A two-helix minibinder against a MarR family regulator

The binder covered a surface formed by a helix and the adjoining strands and loops of a MarR family transcriptional regulator from Rhodospirillales. Small and nonpolar side chains lay in the middle of this patch, with lysines and arginines around the edge. Nothing here was measured: structures and binding effects alike were predicted by computation.

Target: MADVKGGPNPLFLREEELRQAMELLFFAYRDFTGEPDQILADYGFGRAHHRVIYFVGRNPGITVSELLAILRITKQSLSRVLSQLVADGFITQRPGLRDRRQRLLDLTDKGRELENKLTEQQRVRIARAYRSAGAEAVEGFRTVLINIIDAADRGRFDRPELAGRPAAAKTPPTKTAGRR

Starting binder: SENEAIAENFIQILAFYVEMMKEILQEIRDILESGDDSDEAREELRELIEEYNDAKDEYANFAEAFPKFLKRISQ

The predicted pose of the binder on its target:
Amino acid sequence: MADVKGGPNPLFLREEELRQAMELLFFAYRDFTGEPDQILADYGFGRAHHRVIYFVGRNPGITVSELLAILRITKQSLSRVLSQLVADGFITQRPGLRDRRQRLLDLTDKGRELENKLTEQQRVRIARAYRSAGAEAVEGFRTVLINIIDAADRGRFDRPELAGRPAAAKTPPTKTAGRR
Amino acid sequence: SENEAIAENFIQILAFYVEMMKEILQEIRDILESGDDSDEAREELRELIEEYNDAKDEYANFAEAFPKFLKRISQ
Repeated sequence: MADVKGGPNPLFLREEELRQAMELLFFAYRDFTGEPDQILADYGFGRAHHRVIYFVGRNPGITVSELLAILRITKQSLSRVLSQLVADGFITQRPGLRDRRQRLLDLTDKGRELENKLTEQQRVRIARAYRSAGAEAVEGFRTVLINIIDAADRGRFDRPELAGRPAAAKTPPTKTAGRR
Repeated sequence: SENEAIAENFIQILAFYVEMMKEILQEIRDILESGDDSDEAREELRELIEEYNDAKDEYANFAEAFPKFLKRISQ
């Protein structure tokens, strides 16, 4: 049986190390998400608008339901943000072809330009940290984060078949069970 | 023009939610007219009522945003 509670924990499993990891996640998120705040403020937008713009840009044709699953906010909160982004010309919404109650989302050209502007400094910040830490630390970071997030979301980060790394089987597709 | 495209999308979105609400109300009416009083029917009614309220709230958000768009392009 694997050694669960029978001996000293490795250093990286000690209580202080776990608490520092929790704080590092908080400070990293706080600082990284604050960088585009001034740009957002110029449009009367907040961080929720940035998150919507980002994930629609990453997933052209994403449905409102899929976006809600990523963001874990209420339908009303998302609808309020979407109505503002449509009004300002950053996003379009259209009905689905197979399920007409689906609402498909895409960025406009203007939306893609804003998304790039909002993420530019964030990409620089991450690249600088990655450059300082090195490739082995970056792989460790990825491994740790994938194991922290909910299992249902891990398939989003599967890599294609790459040299030196076995690809995991993709998450089984979720079938639509009913009216939606 | 960009403004025409935005306006057209708003109109289509508003019409989409009106049609969705009408369809949900028809499904509710069909259950009520069937006389089905089973636990399954009551659960379906509850889900439809929730879907109707969600569609109504989503419609209201776009309907509220549309005057802001119109004001902006009329300046």

The binder's first helix ran along the target's strands, while its second lay against the target helix bearing Lys75, Ser79, Ser83 and Val86. Each variant was made from, and compared with, the best design so far, called the incumbent.

The run began with E27Q, at a first-helix glutamate that formed a salt bridge with target Arg101. The change was predicted to be neutral and was not kept. Gln27 made no lasting contact with the target, and a few other contacts shifted, so the bridge appeared dispensable.

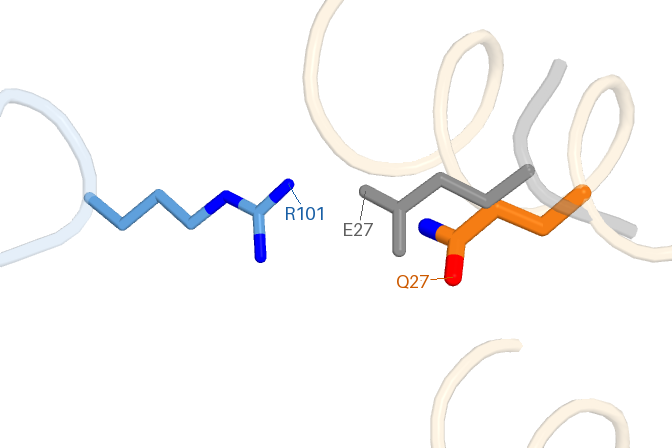
E27Q beside target Arg101, with the old side chain in gray, the new one in orange and target residues in blue. Throughout, dashed lines are the polar contacts of just the one model drawn; a bond that most other predictions lack is treated as absent in the text.

N61D altered a second-helix asparagine that hydrogen-bonded to target Ser79, lay against Arg80 and made a backbone hydrogen bond to Ser83. Predicted affinity was higher, and this variant became the incumbent. Asp61 retained only the Ser79 interactions, so added contacts did not explain the gain. A negative charge may simply have suited this basic stretch of the target.

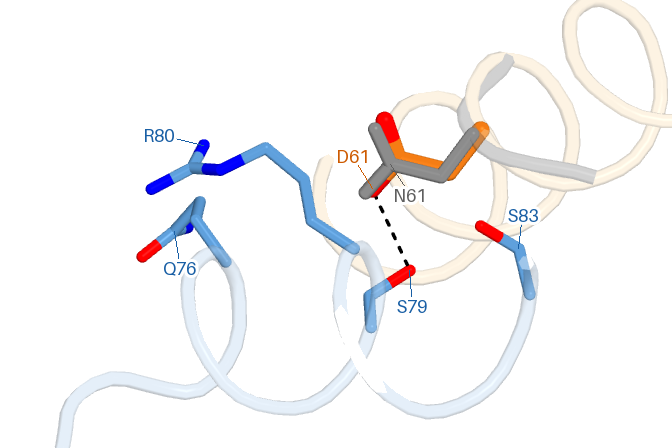
N61D with target Gln76, Ser79, Arg80 and Ser83.

Near the binder's amino terminus, I6M replaced an isoleucine resting on target Ala87 and Gly89. This was predicted to be harmful, and Ile6 stayed. Methionine reached Gly89 but not Ala87, suggesting that the branched side chain fitted this shallow surface more closely.

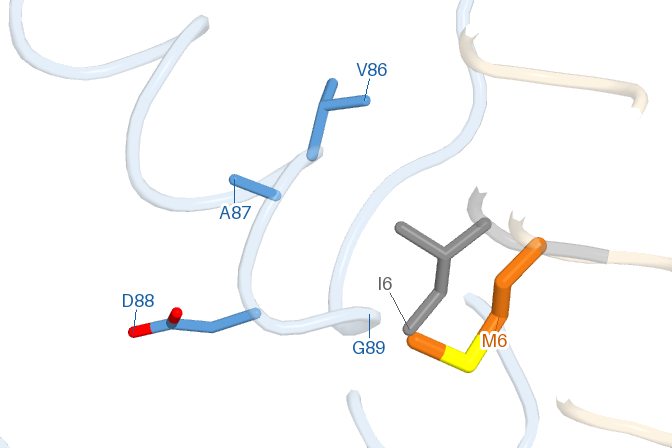
I6M with target Val86, Ala87, Asp88 and Gly89.

F62H changed the second-helix phenylalanine that sat against target Leu82, Ser83 and Val86. It was predicted to be severely damaging and was discarded. The binder could no longer be placed reliably, leaving no new contacts to interpret. A smaller, more polar ring was probably a poor partner for this largely nonpolar spot.

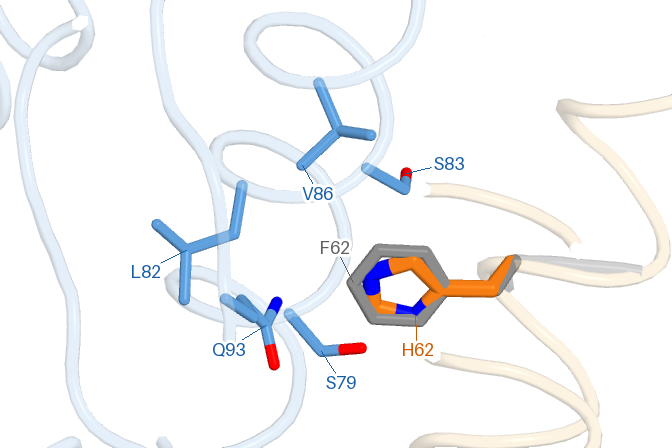
F62H with target Ser79, Leu82, Ser83, Val86 and Gln93.

F62S substituted serine for the same ring over target Leu82, Ser83 and Val86. Predicted affinity fell far below the incumbent's, so Phe62 remained. Serine only grazed Ser83, and binder Tyr17 lost its hydrogen bond to target Gln93. A new salt bridge from binder Glu23 to target Arg100 apparently could not make up for the missing nonpolar bulk.

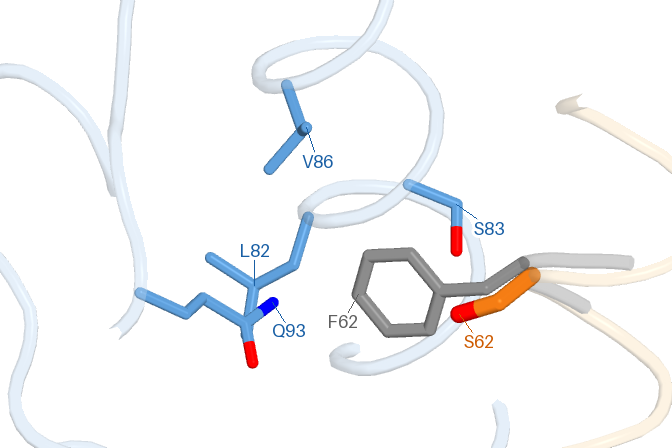
F62S with target Leu82, Ser83, Val86 and Gln93.

V18P fell in the first helix, at a valine with no persistent target contact. The change was predicted to be beneficial and joined N61D in the incumbent. Pro18 did not engage the target either, but binder Phe62 now also met target Gln93. Proline tends to bend or break helices and might have adjusted how the binder sat, although the contacts did not establish a cause.

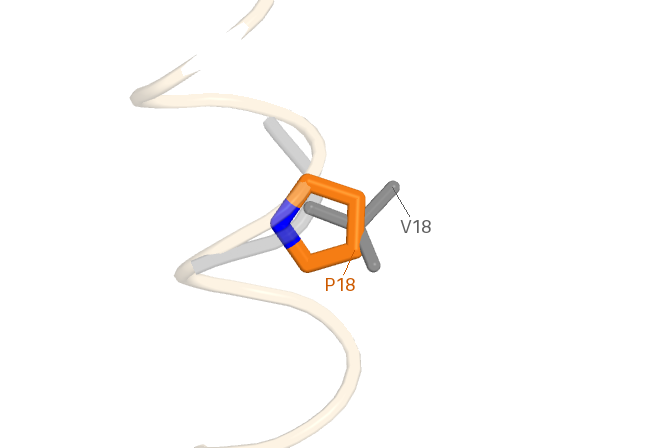
V18P, with no target residue near enough to be drawn.

F16Q exchanged a first-helix ring that leaned on target Pro95, Arg101 and Arg103. It was predicted to be tolerated, without displacing the incumbent. Glutamine still touched Pro95 and hydrogen-bonded to the backbone of target Arg100 and Gln102. Polar bonds to the loop seemed a fair trade for aromatic packing against the arginines.

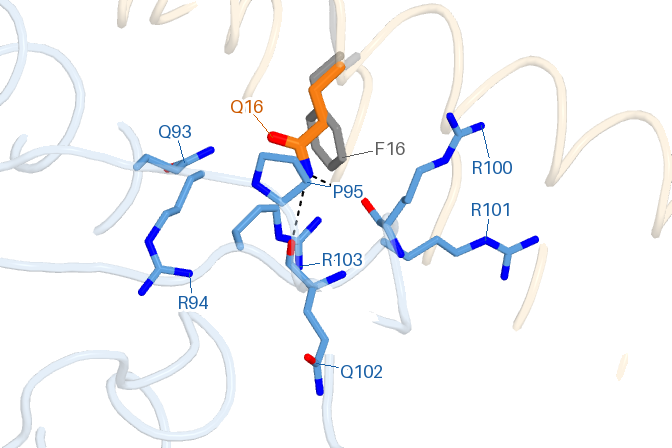
F16Q with target Gln93 to Pro95 and Arg100 to Arg103.

E27Y returned to the glutamate paired with target Arg101. This change was predicted to be deleterious and was dropped. Tyrosine only brushed the arginine. Since glutamine had given up the same bridge at no predicted cost, the bulky ring was the likelier problem.

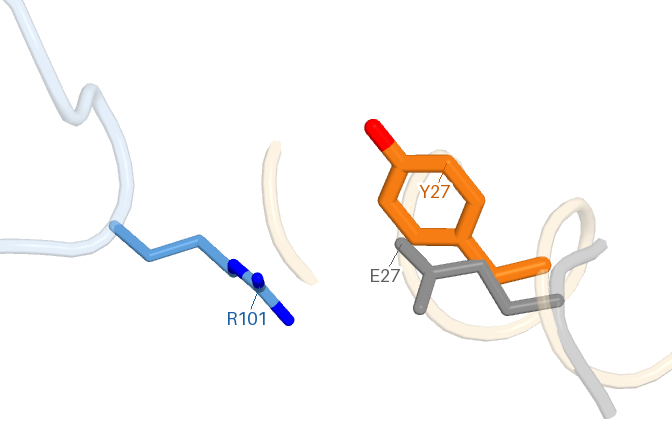
E27Y beside target Arg101.

In the second helix, D54K reversed the charge of an aspartate that lay against target Lys75 and formed a salt bridge with it. Predicted affinity was much lower, and Asp54 was retained. Lys54 still touched Lys75, but its positive charge came close to target Arg103. Attraction had probably given way to repulsion.

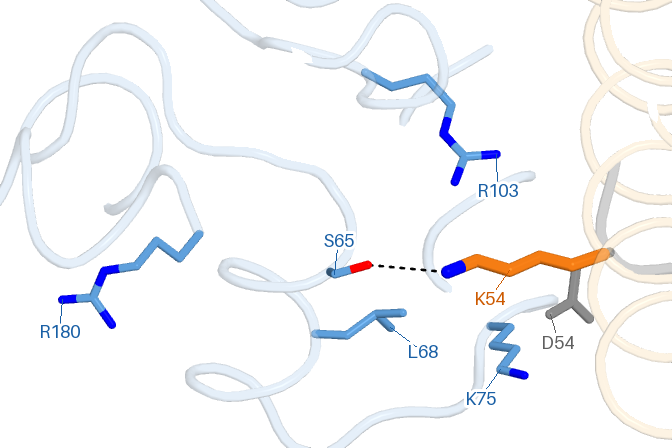
D54K with target Ser65, Leu68, Lys75, Arg103 and Arg180.

F62Y added a hydroxyl to the ring that by then contacted target Leu82, Ser83, Val86 and Gln93. The prediction was that this would be harmless, though no improvement, and the incumbent stood. Tyrosine lost Leu82, kept the others and hydrogen-bonded to Gln93. Taken with histidine and serine, this suggested that the site needed a large, mostly nonpolar ring.

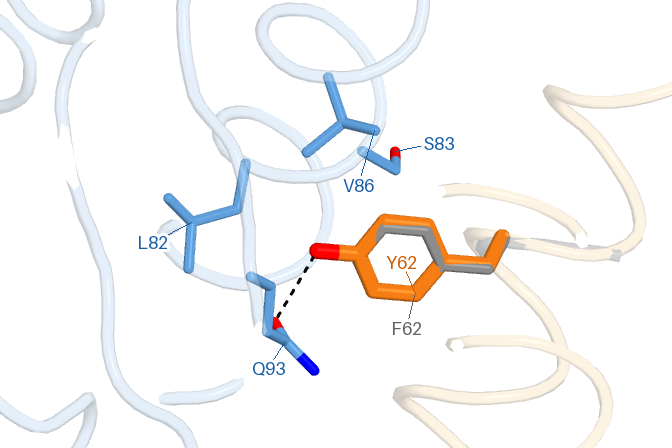
F62Y with target Leu82, Ser83, Val86 and Gln93.

At the start of the first helix, E2W replaced a glutamate salt-bridged to target Lys110. It was predicted to be damaging and was not carried forward. Tryptophan found no stable partner, and binder Ile6 and Arg72 both lost contact with target Ala87. The charge pair may have helped hold down this end of the interface.

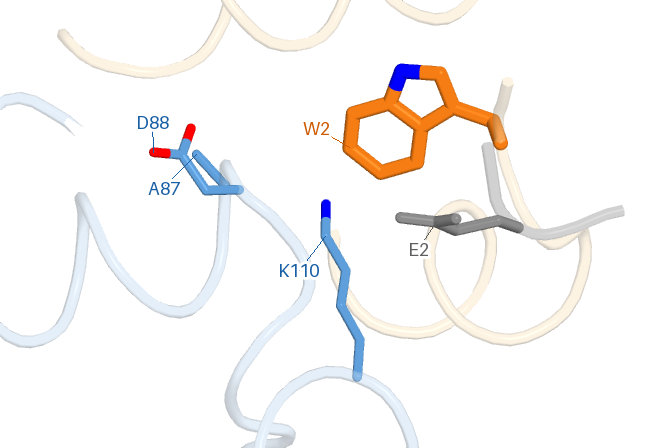
E2W with target Ala87, Asp88 and Lys110.

M20E put an acid in place of a first-helix methionine lying against target Arg101. Predicted affinity dropped, so Met20 stayed. Glu20 still touched Arg101 and formed a salt bridge with target Arg180, while binder Asp61 gained one with Arg80. However, binder Glu50 and Glu51 lost their bridges to target Lys75 and Arg101, and Phe62 left Gln93. The extra acid may have disturbed existing pairings more than it added to them.

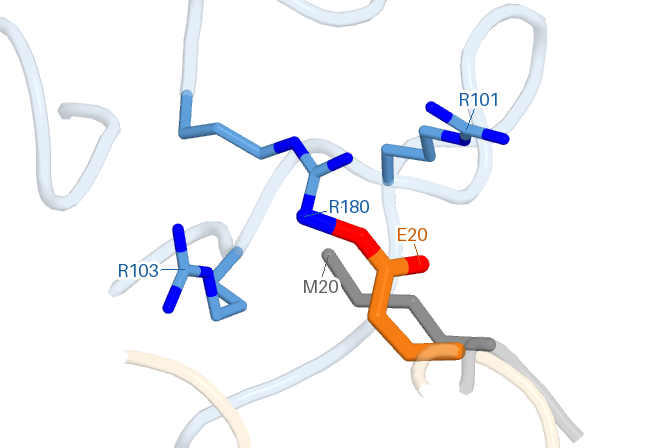
M20E with target Arg101, Arg103 and Arg180.

A65Q lengthened a second-helix alanine that rested on target Ser83. The predicted effect was neutral, and the incumbent was unchanged. Glutamine touched both Ser83 and Gln84, so there appeared to be room here, but little to gain from filling it this way.

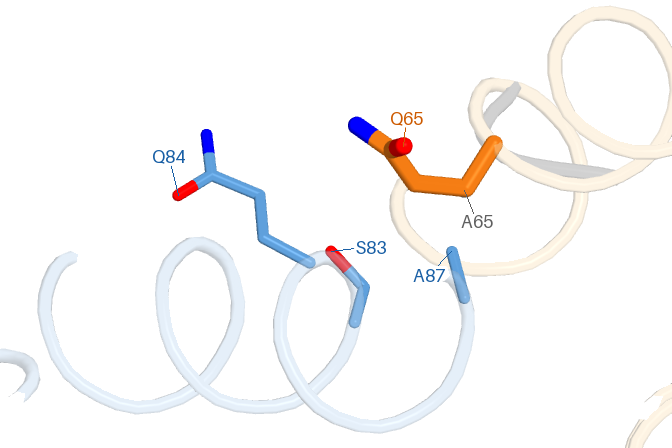
A65Q with target Ser83, Gln84 and Ala87.

E58I replaced the second-helix glutamate that lay along target Arg103 and formed a salt bridge with it. The change was predicted to be strongly deleterious and was set aside. Isoleucine made only glancing contact with target Ser79 and Arg103, and binder Phe62 slipped off Gln93. Leaving the arginine without its acidic partner was the likely cost.

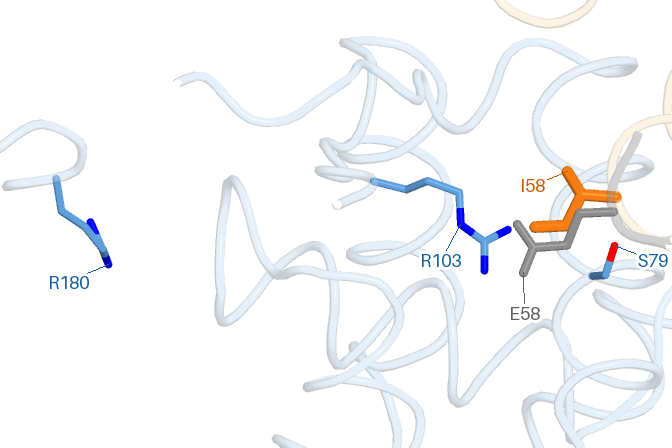
E58I with target Ser79, Arg103 and Arg180.

F10L trimmed a first-helix phenylalanine that covered target Val86 and Ala87. This was predicted to be advantageous, and the variant became the incumbent. Leucine touched the same residues, so the contacts offered no explanation, though a smaller aliphatic side chain may have fitted more comfortably.

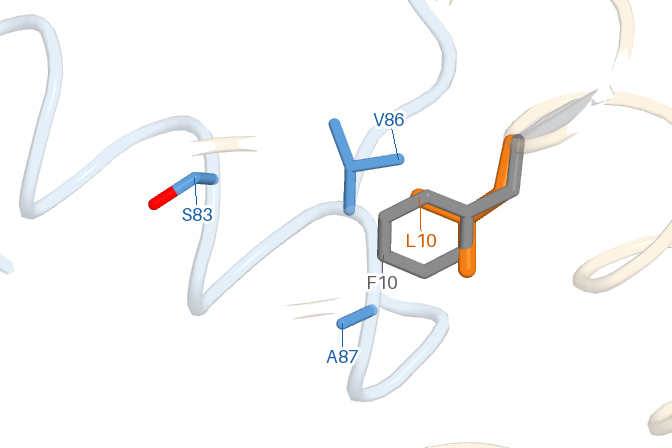
F10L with target Ser83, Val86 and Ala87.

The best design overall carried F10L, V18P and N61D. Its predicted affinity was far higher than that of the starting binder, and its interface was modelled with confidence.

Final binder: SENEAIAENLIQILAFYPEMMKEILQEIRDILESGDDSDEAREELRELIEEYNDAKDEYADFAEAFPKFLKRISQ

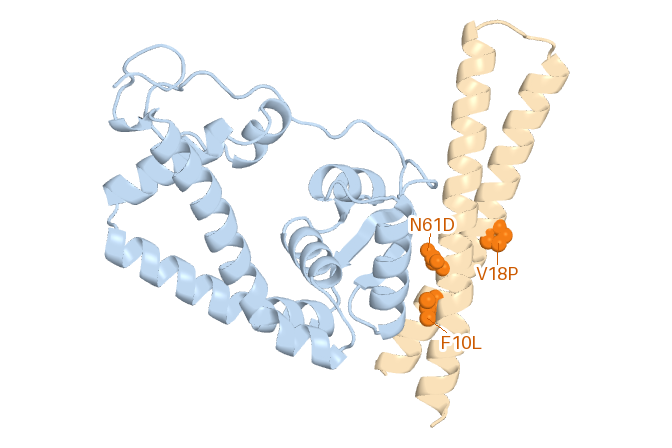
The final complex, with the target in pale blue, the binder in pale orange and the side chains that differ from the start as orange spheres.

For this target, the predictions favored a nonpolar center flanked by well-placed acids. Over target Ser83, Val86 and Ala87, they preferred phenylalanine or tyrosine at binder position 62, leucine at 10 and isoleucine at 6. Around that center, they favored binder Asp54 against target Lys75, Glu58 against Arg103, Glu2 against Lys110 and Asp61 beside Ser79 and Arg80. Proline was preferred to valine at binder position 18, for unclear reasons, while positions 16, 27 and 65 each accepted glutamine.

The predictions weighed most heavily against a small or strongly polar side chain at binder position 62, a positive charge at 54 and a nonpolar replacement at 58. They also disfavored bulky rings at 2 and 27, and methionine at 6. Nor did they reward every added acid: even beside the target's arginines, position 20 fared better as methionine than as glutamate.